Editing a minibinder against free methionine-R-sulfoxide reductase

The binder covered a mostly helical surface near the N-terminus of free methionine-R-sulfoxide reductase. There, a threonine, an alanine and a leucine formed a small, largely nonpolar patch, with histidines and acidic side chains nearby. The binder, 63 residues long, faced it with its first and third helices.

Target sequence: MTTDYSELANTIRALTHGETDTVALMATVACEVHHSDDRFDWTGFYRVTAPEVLKIGPYQGGHGCLVIPFSKGVCGACATQKRVQLVGDVEAFPGHIACSSSTRSELVLPVVSGDGTLLGVFDIDSNQPDAFTERDAEALTAILNEVFAHAR

Starting binder sequence: QPTQPDRDLISIIEKRIAKANSPIVYAEYEKIKKANGGKDWKQIYIQFARFYRGWRKNPKKYQ

The two are predicted to dock like this:
């Protein structure tokens, strides 16, 4: 099943209308995105809770890593660079942290508030190899930028 | 009175109902709508989306 990103964006916009609480926004986005596509086996946020430290936020799926330093993993690279990480083969990614042995590919996007503050990262794992495309990254980036523009 | 976000949620639900083409899906939507006073569209959407996800994966289970 291929995600209709126009419909997904409209749904998330409507559900998050009037909401500024970062945790509530993250919970809503993770739930809607996770259930929009069969490729998404784990979908969640890691929050910046201290300098160069990511901690687990709202998520869908089984257990994930609880704490990720900026120096490690695809999530750490995303947080450090403030850039999308589109990884077709996690086993080939230097410094990959395996929180699930079944994960084959990963998409991580920075979550930035309207004032430019890095709030965290949005992490999607797939058990399918090479599951993500540039189209996925572009559509999800647009959703995240809109939703978290006024997050506090 | 429905706001624009409410109208957007109603539109999404109606698209799913039309695609499903199922009296079972429509009946469950009407039950959910009644249970939420016909007004709380975020809650109606959330309950409908949970039902619709299950139905879509195995429609015959709901007959």
């Amino acid at each position: 099943m291929t995600t209709d990103y126009s419909e997904l964006a409209n749904t998330i916009r409507a559900l998050t209308h009037g909401e500024t609480d970062t945790v509530a926004l993250m919970a809503t986005v993770a739930c809607e995105v996770h259930h929009s596509d069969d490729r998404f086996d784990w979908t969640g946020f890691y929050r910046v809770t201290a300098p160069e430290v990511l901690k687990i936020g709202p998520y869908q799926g089984g257990h994930g890593c609880l704490v990720i330093p900026f120096s490690k993993g695809v999530c750490g690279a995303c947080a450090t660079q403030k850039r999308v990480q589109l990884v077709g083969d996690v086993e080939a990614f230097p410094g990959h942290i395996a929180c699930s042995s079944s994960t084959r590919s990963e998409l991580v996007l920075p979550v930035v508030s309207g004032d430019g503050t890095l709030l965290g990262v949005f992490d999607i794992d797939s058990n399918q190899p090479d599951a993500f495309t540039e189209r996925d990254a572009e559509a999800l980036t647009a959703i995240l930028n809109e939703v978290f523009a006024h997050a506090r | 009175q429905p706001t624009q976000p409410d109208r957007d949620l109603i539109s999404i639900i109606e698209k799913r109902i039309a695609k499903a083409n199922s009296p079972i899906v429509y009946a469950e939507y009407e039950k959910i709508k009644k249970a939420n006073g016909g007004k709380d569209w975020k809650q109606i959407y959330i309950q409908f989306a949970r039902f619709y996800r299950g139905w879509r994966k195995n429609p015959k289970k709901y007959q």

All structures and outcomes here came from computation, and none was measured in an experiment. Each variant was made from the working design, the best one up to that point, and compared with it. The starting binder held that role first. Target residues are marked as such, and all others belong to the binder.

The first variant combined Leu9Lys, Arg16Lys and Arg56Lys. In the first helix, Leu9 had rested on target Ala14 and Leu15 and Arg16 had grazed target Glu7, while Arg56, in the third, had no regular partner. Of the two, the working design was by far the better predicted binder. The variant could not be placed reliably, perhaps because Lys9 brought a charge onto nonpolar surface.

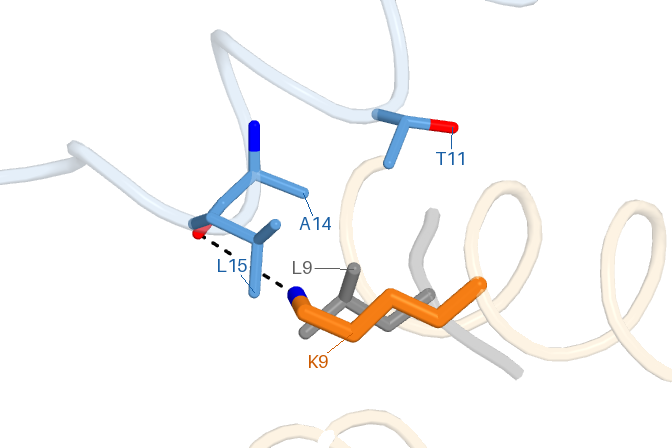
Leu9Lys beside target Thr11, Ala14 and Leu15, with the old side chain gray, the new one orange and the target residues blue. Each close-up shows one of several predicted models, with close polar atoms joined by dashes; only those that persist from model to model count as bonds in the text.

Leu9Val, Arg53Thr and Arg56Ile came next. Besides changing Leu9 and Arg56, they replaced Arg53 of the third helix, which had leaned on target His35 and hydrogen-bonded to it. With these edits, the complex was predicted to be much less stable. No dependable arrangement emerged. Valine and threonine may have been too short to reach the old partners, though their effects could not be separated.

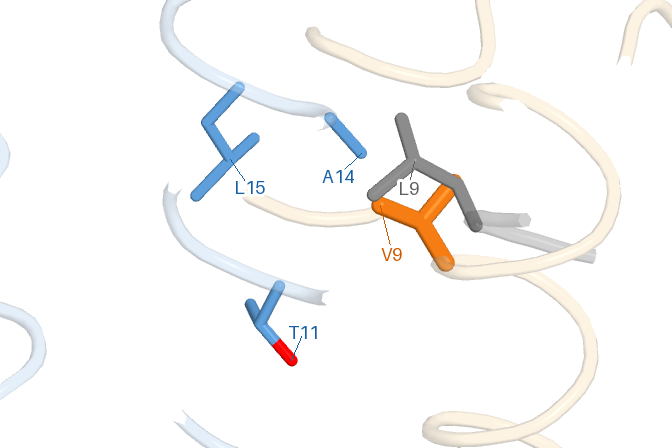
Leu9Val near target Thr11, Ala14 and Leu15.

Another variant carried Ile12Thr, Lys42Phe and Tyr45Asn. Ile12, in the first helix, had touched target Thr11. In the third, Lys42 had lain against target Leu15 and hydrogen-bonded to the target backbone at Leu15 and His17, while Tyr45 had covered target Thr11, Leu15 and Glu32, hydrogen-bonding to the last. Predicted binding was far worse than that of the working design. The new contacts were uncertain, but the edits probably sacrificed both nonpolar contact and hydrogen bonds.

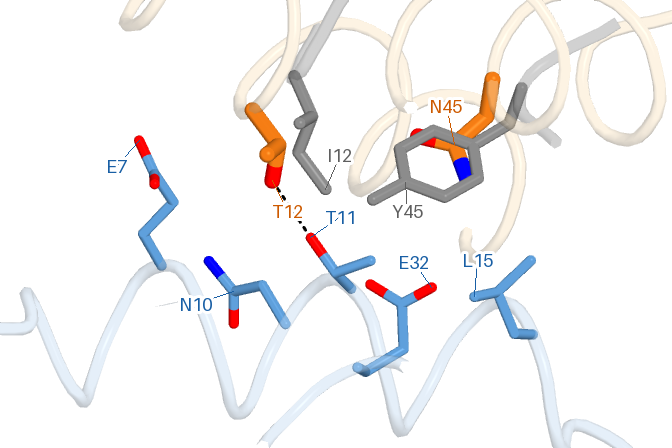
Ile12Thr and Tyr45Asn with target Glu7, Asn10, Thr11, Leu15 and Glu32.

Tyr45His alone changed the ring that had spanned target Thr11, Leu15 and Glu32. Between this variant and the working design, the prediction strongly favored the working design. His45 still met target Thr11 and Leu15 but lost both the packing and the hydrogen bond with target Glu32. The smaller, more polar ring apparently could not bridge the patch and the acid as tyrosine had.

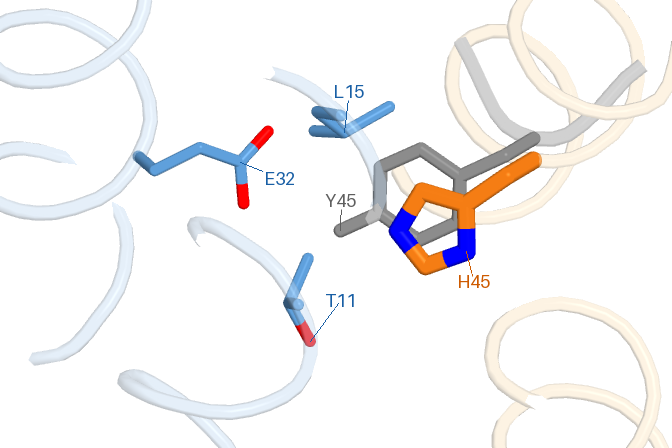
Tyr45His beside target Thr11, Leu15 and Glu32.

Lys42Asp reversed the charge of the residue that had bonded to the target backbone at Leu15 and His17. The resulting complex was expected to be less stable. Asp42 only brushed target Leu15, and both hydrogen bonds were gone. A likely reason was that lysine can donate hydrogen bonds to backbone carbonyl oxygens, whereas a short, negatively charged aspartate cannot.

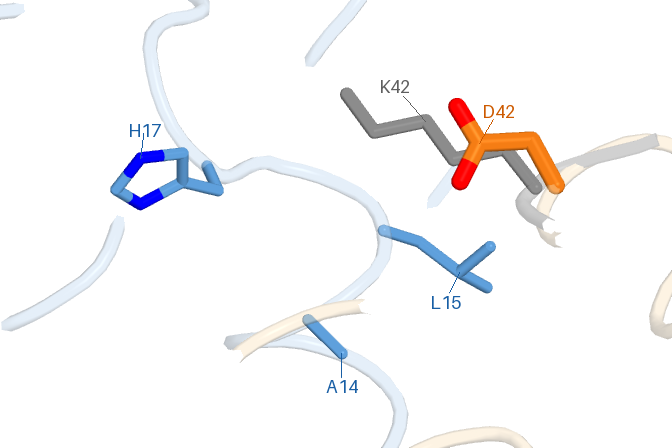
Lys42Asp near target Ala14, Leu15 and His17.

Arg56Ile put a branched, nonpolar side chain where arginine had made no lasting contact. Computed binding was on par with that of the working design, and the edit was not kept. Ile56 just reached target Met1, presumably too lightly to matter. This suggested that the earlier loss with Leu9Val, Arg53Thr and Arg56Ile had come mainly from one or both of the other edits.

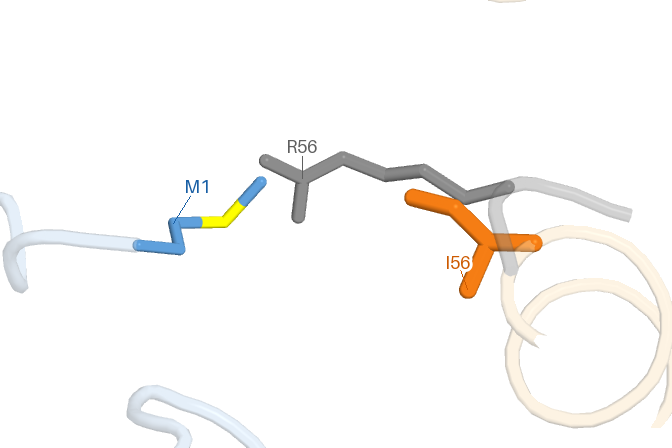
Arg56Ile beside target Met1.

Lys42Glu, Tyr45Gln and Arg56Val together altered both third-helix residues that touched target Leu15, along with the unengaged Arg56. Of the pair, the working design was the better modelled binder by a wide margin. The variant found no clear position. Glutamate could not donate the lysine's hydrogen bonds and glutamine lacked the tyrosine's broad ring, so both may have contributed.

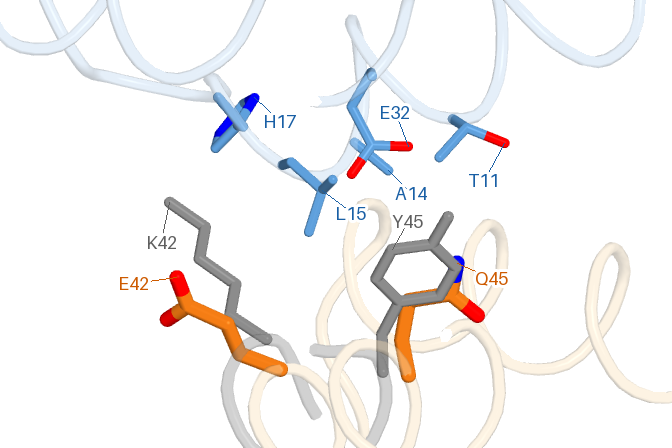
Tyr45Gln and Lys42Glu with target Thr11, Ala14, Leu15, His17 and Glu32.

Leu9Asp, Lys42Gly and Arg53Lys changed the residues that had met the target's nonpolar patch, backbone and His35, respectively. Given all three, the computed complex was far less stable. Its geometry was unresolved. Burying aspartate is costly, and glycine offers no side chain and tends to loosen helices, either of which could have played a part.

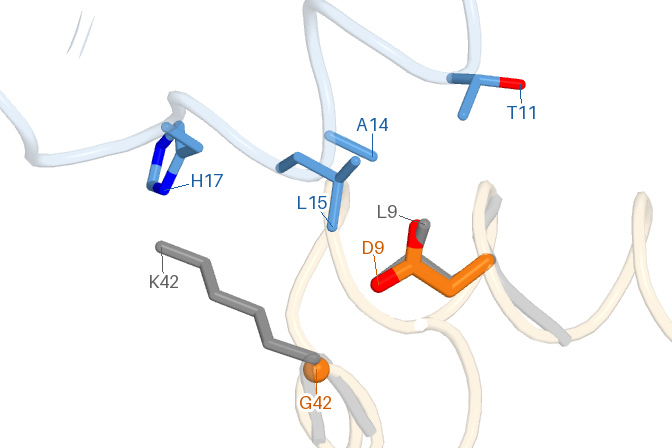
Leu9Asp and Lys42Gly, laid onto the earlier design's pose, with target Thr11, Ala14, Leu15 and His17.

The next variant joined Lys15Glu, Lys42Glu and Tyr45Phe. Lys15, in the first helix, had lightly touched target Glu7, and the other two had hydrogen-bonded to the target's backbone and Glu32. Binding was predicted to fall well below that of the working design. No contacts could be assigned with confidence. Phenylalanine lacked the bonding hydroxyl, and two new negative charges plausibly suited this acidic surface poorly.

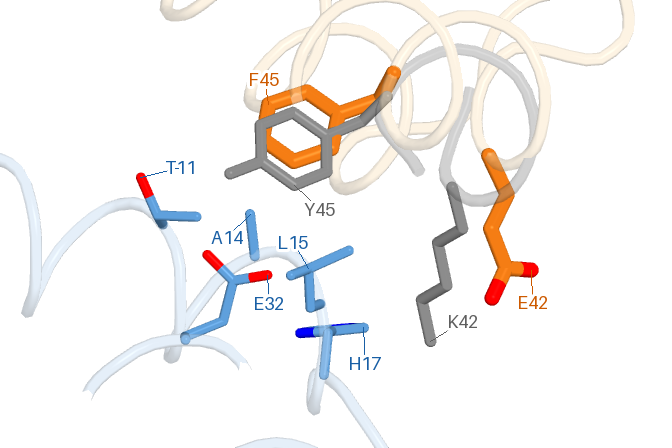
Tyr45Phe and Lys42Glu among target Thr11, Ala14, Leu15, His17 and Glu32.

Lys15Arg, Lys42Val and Tyr45Asn revisited the same positions, one near target Glu7 and two on target Leu15. The better predicted binder of the two was the working design, and the gap was large. The variant's placement was unreliable. Since arginine preserved the charge at position 15, the shortened side chains at 42 and 45 seemed the likelier cause.

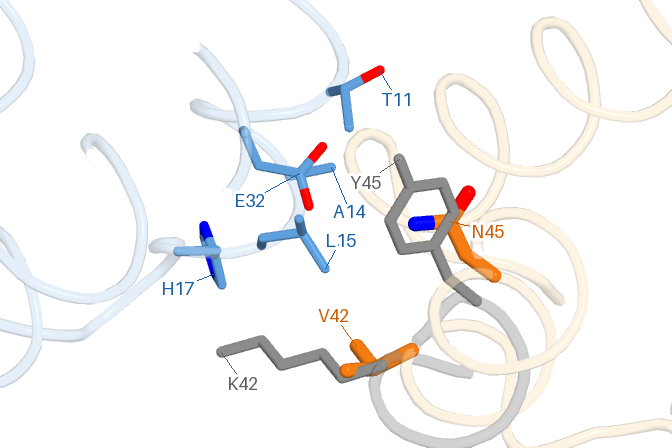
Tyr45Asn and Lys42Val with target Thr11, Ala14, Leu15, His17 and Glu32.

Leu9Ile, Lys42Leu and Arg53Gln reshaped the leucine on target Ala14 and Leu15 and neutralized the residues bonded to the target's backbone and His35. Once the binder acquired them, the complex was expected to be much less stable. No trustworthy bound structure resulted. Leucine could mimic the lysine's hydrocarbon stem but not its amino group, which was one possible cost among several.

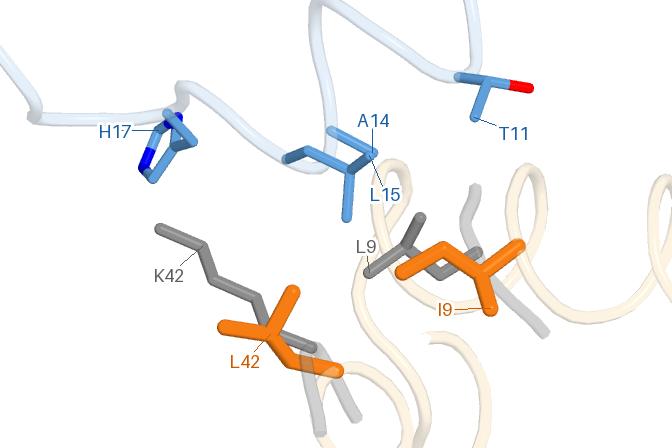
Lys42Leu and Leu9Ile near target Thr11, Ala14, Leu15 and His17.

Arg16His, Tyr45Asn and Arg53Ser replaced a faint contact with target Glu7 and the hydrogen-bond partners of target Glu32 and His35. Modelled binding was far weaker than that of the working design. Where the variant would sit remained unclear. Shrinking two large side chains probably stripped the third helix of much of its contact surface.

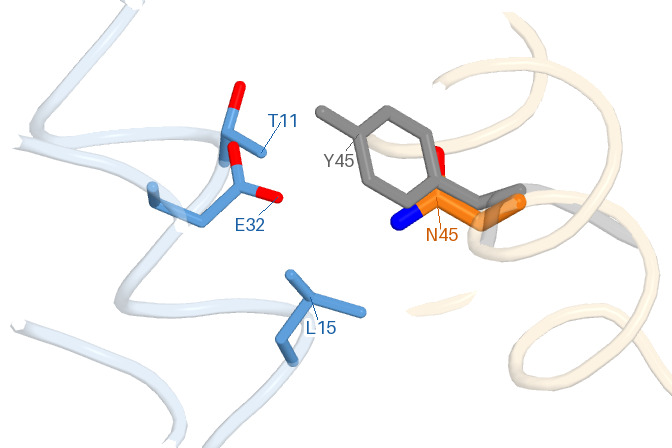
Tyr45Asn, laid onto the earlier design's pose, with target Thr11, Leu15 and Glu32.

Leu9Phe set an aromatic ring where leucine had nestled against target Ala14 and Leu15. Of the two designs, the working design was expected to bind better. Phe9 kept both partners, but Lys42 lost its hydrogen bond to the backbone of target His17. The bulkier ring may have nudged the binder out of position, which would make shape matter here as well as nonpolar character.

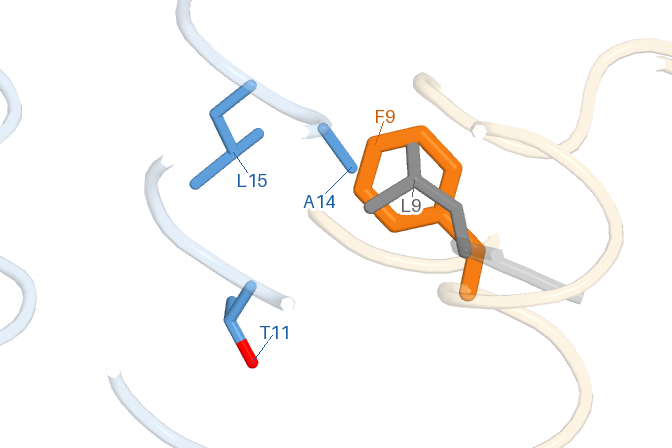
Leu9Phe beside target Thr11, Ala14 and Leu15.

Arg53Lys alone exchanged the arginine on target His35 for another positive residue. With this edit, the predicted complex was less stable. Lys53 still lay against target His35 and hydrogen-bonded to it, so the contacts did not explain the loss. Arginine's longer reach and flat, many-donor head may have offered a fit that lysine could not.

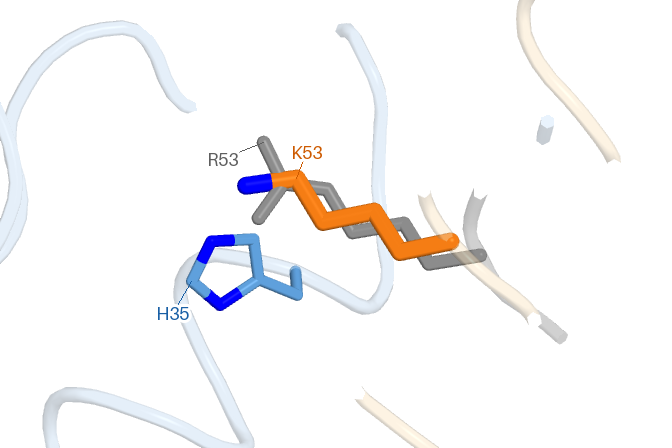
Arg53Lys beside target His35.

Arg56Met placed a flexible, uncharged side chain at a position with no consistent partner. Predicted binding matched that of the working design, which stayed unchanged. Met56 found no lasting contact either. As with isoleucine, the position seemed too peripheral for its chemistry to count for much.

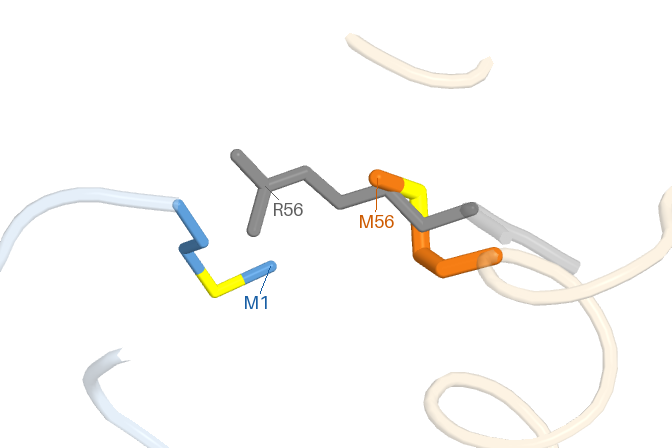
Arg56Met shown with target Met1.

Pro5Leu changed the proline early in the first helix, which had sat against target Ala14 and His17. Of the two, the variant was the better predicted binder, and it became the working design. Leu5 kept those partners and added target Arg13. Nearby, Asp8 gained contact with target Asn10, and Leu9 with target Thr11. Leucine reaches farther than proline and fits readily into helices, so it may have let this whole stretch settle closer.

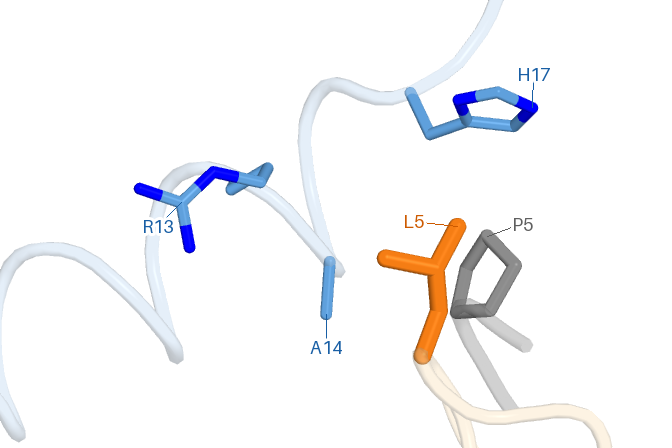
Pro5Leu near target Arg13, Ala14 and His17.

Arg16Lys was then made on the design carrying Leu5, in which Arg16 had no persistent contact with the target. The complex was computed to be about as stable as before, and arginine was retained. Lys16 was equally unengaged, so a swap that preserved the charge probably had little to disturb.

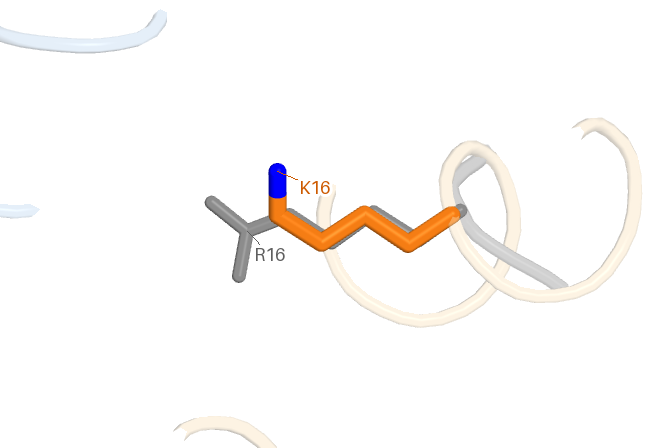
Arg16Lys on the binder, with no target residue close enough to be drawn.

Asp8Tyr, Ile12Ala and Lys19Gly all fell in the first helix. Asp8 had touched target Asn10, Ile12 had rested on target Glu7 and Thr11, and Lys19 had no regular partner. Predicted binding was better than that of the working design, and all three edits were carried forward. Tyr8 lay on target Asn10, Ala12 only skimmed target Glu7 and Thr11, and Gly19 remained unengaged. Trading an acid for a broad ring may have suited this surface, or alanine may have eased crowding, but no edit could be credited alone.

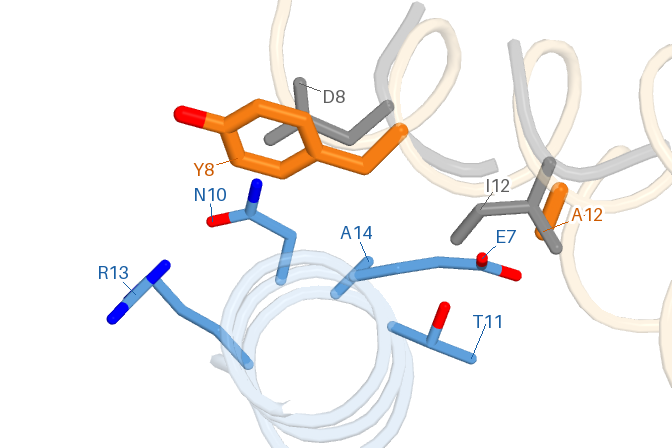
Asp8Tyr and Ile12Ala with target Glu7, Asn10, Thr11, Arg13 and Ala14.

Tyr8Phe removed the hydroxyl from the ring lying on target Asn10. Neither the variant nor the working design was clearly the better predicted binder, so Tyr8 stayed. Phe8 held the same contact, which suggested that the hydroxyl was dispensable. Lys42 picked up a hydrogen bond to the backbone of target Leu15, without evident benefit.

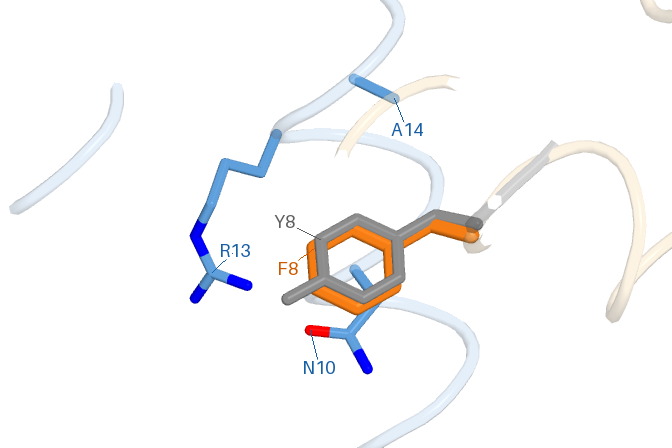
Tyr8Phe near target Asn10, Arg13 and Ala14.

The best design overall carried Pro5Leu, Asp8Tyr, Ile12Ala and Lys19Gly. It was predicted to bind far better than the starting binder, and its interface was modelled with confidence.

Final binder sequence: QPTQLDRYLISAIEKRIAGANSPIVYAEYEKIKKANGGKDWKQIYIQFARFYRGWRKNPKKYQ

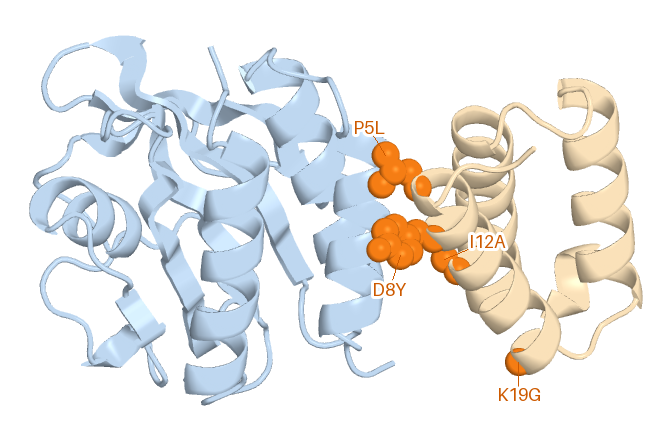
The whole final complex, with the target pale blue, the binder pale orange and the side chains that differ from the start as orange spheres.

Taken together, the predictions favored a binder that covered target Thr11, Ala14 and Leu15 with well-fitted nonpolar groups. On the first helix, that meant leucine at position 9 on the patch itself and leucine at position 5 against target Ala14 and His17. Either tyrosine or phenylalanine served at position 8 over target Asn10, although the ring's advantage was seen only in company with Ala12 and Gly19.

On the third helix, they favored tyrosine at position 45, joining the patch to a hydrogen bond with target Glu32, and arginine at position 53, which in the final complex lay on target His35 and formed a salt bridge with target Glu32. Lysine was preferred at position 42, where it kept its contact with target Leu15 even though the final design lacked its backbone hydrogen bonds. At the rim, Lys15 ended in salt bridges with target Asp4 and Glu7, but was never edited alone. Arg56 paired with target Asp38 and touched target Met1, yet had been replaceable in the starting binder.

The single edits that the predictions disfavored were a bulky ring at position 9, an acid at 42, a smaller ring at 45 and even lysine at 53. Every variant that changed two or more of these four positions was predicted to bind far worse, so the favored course was to preserve them and refine the first helix around Leu9.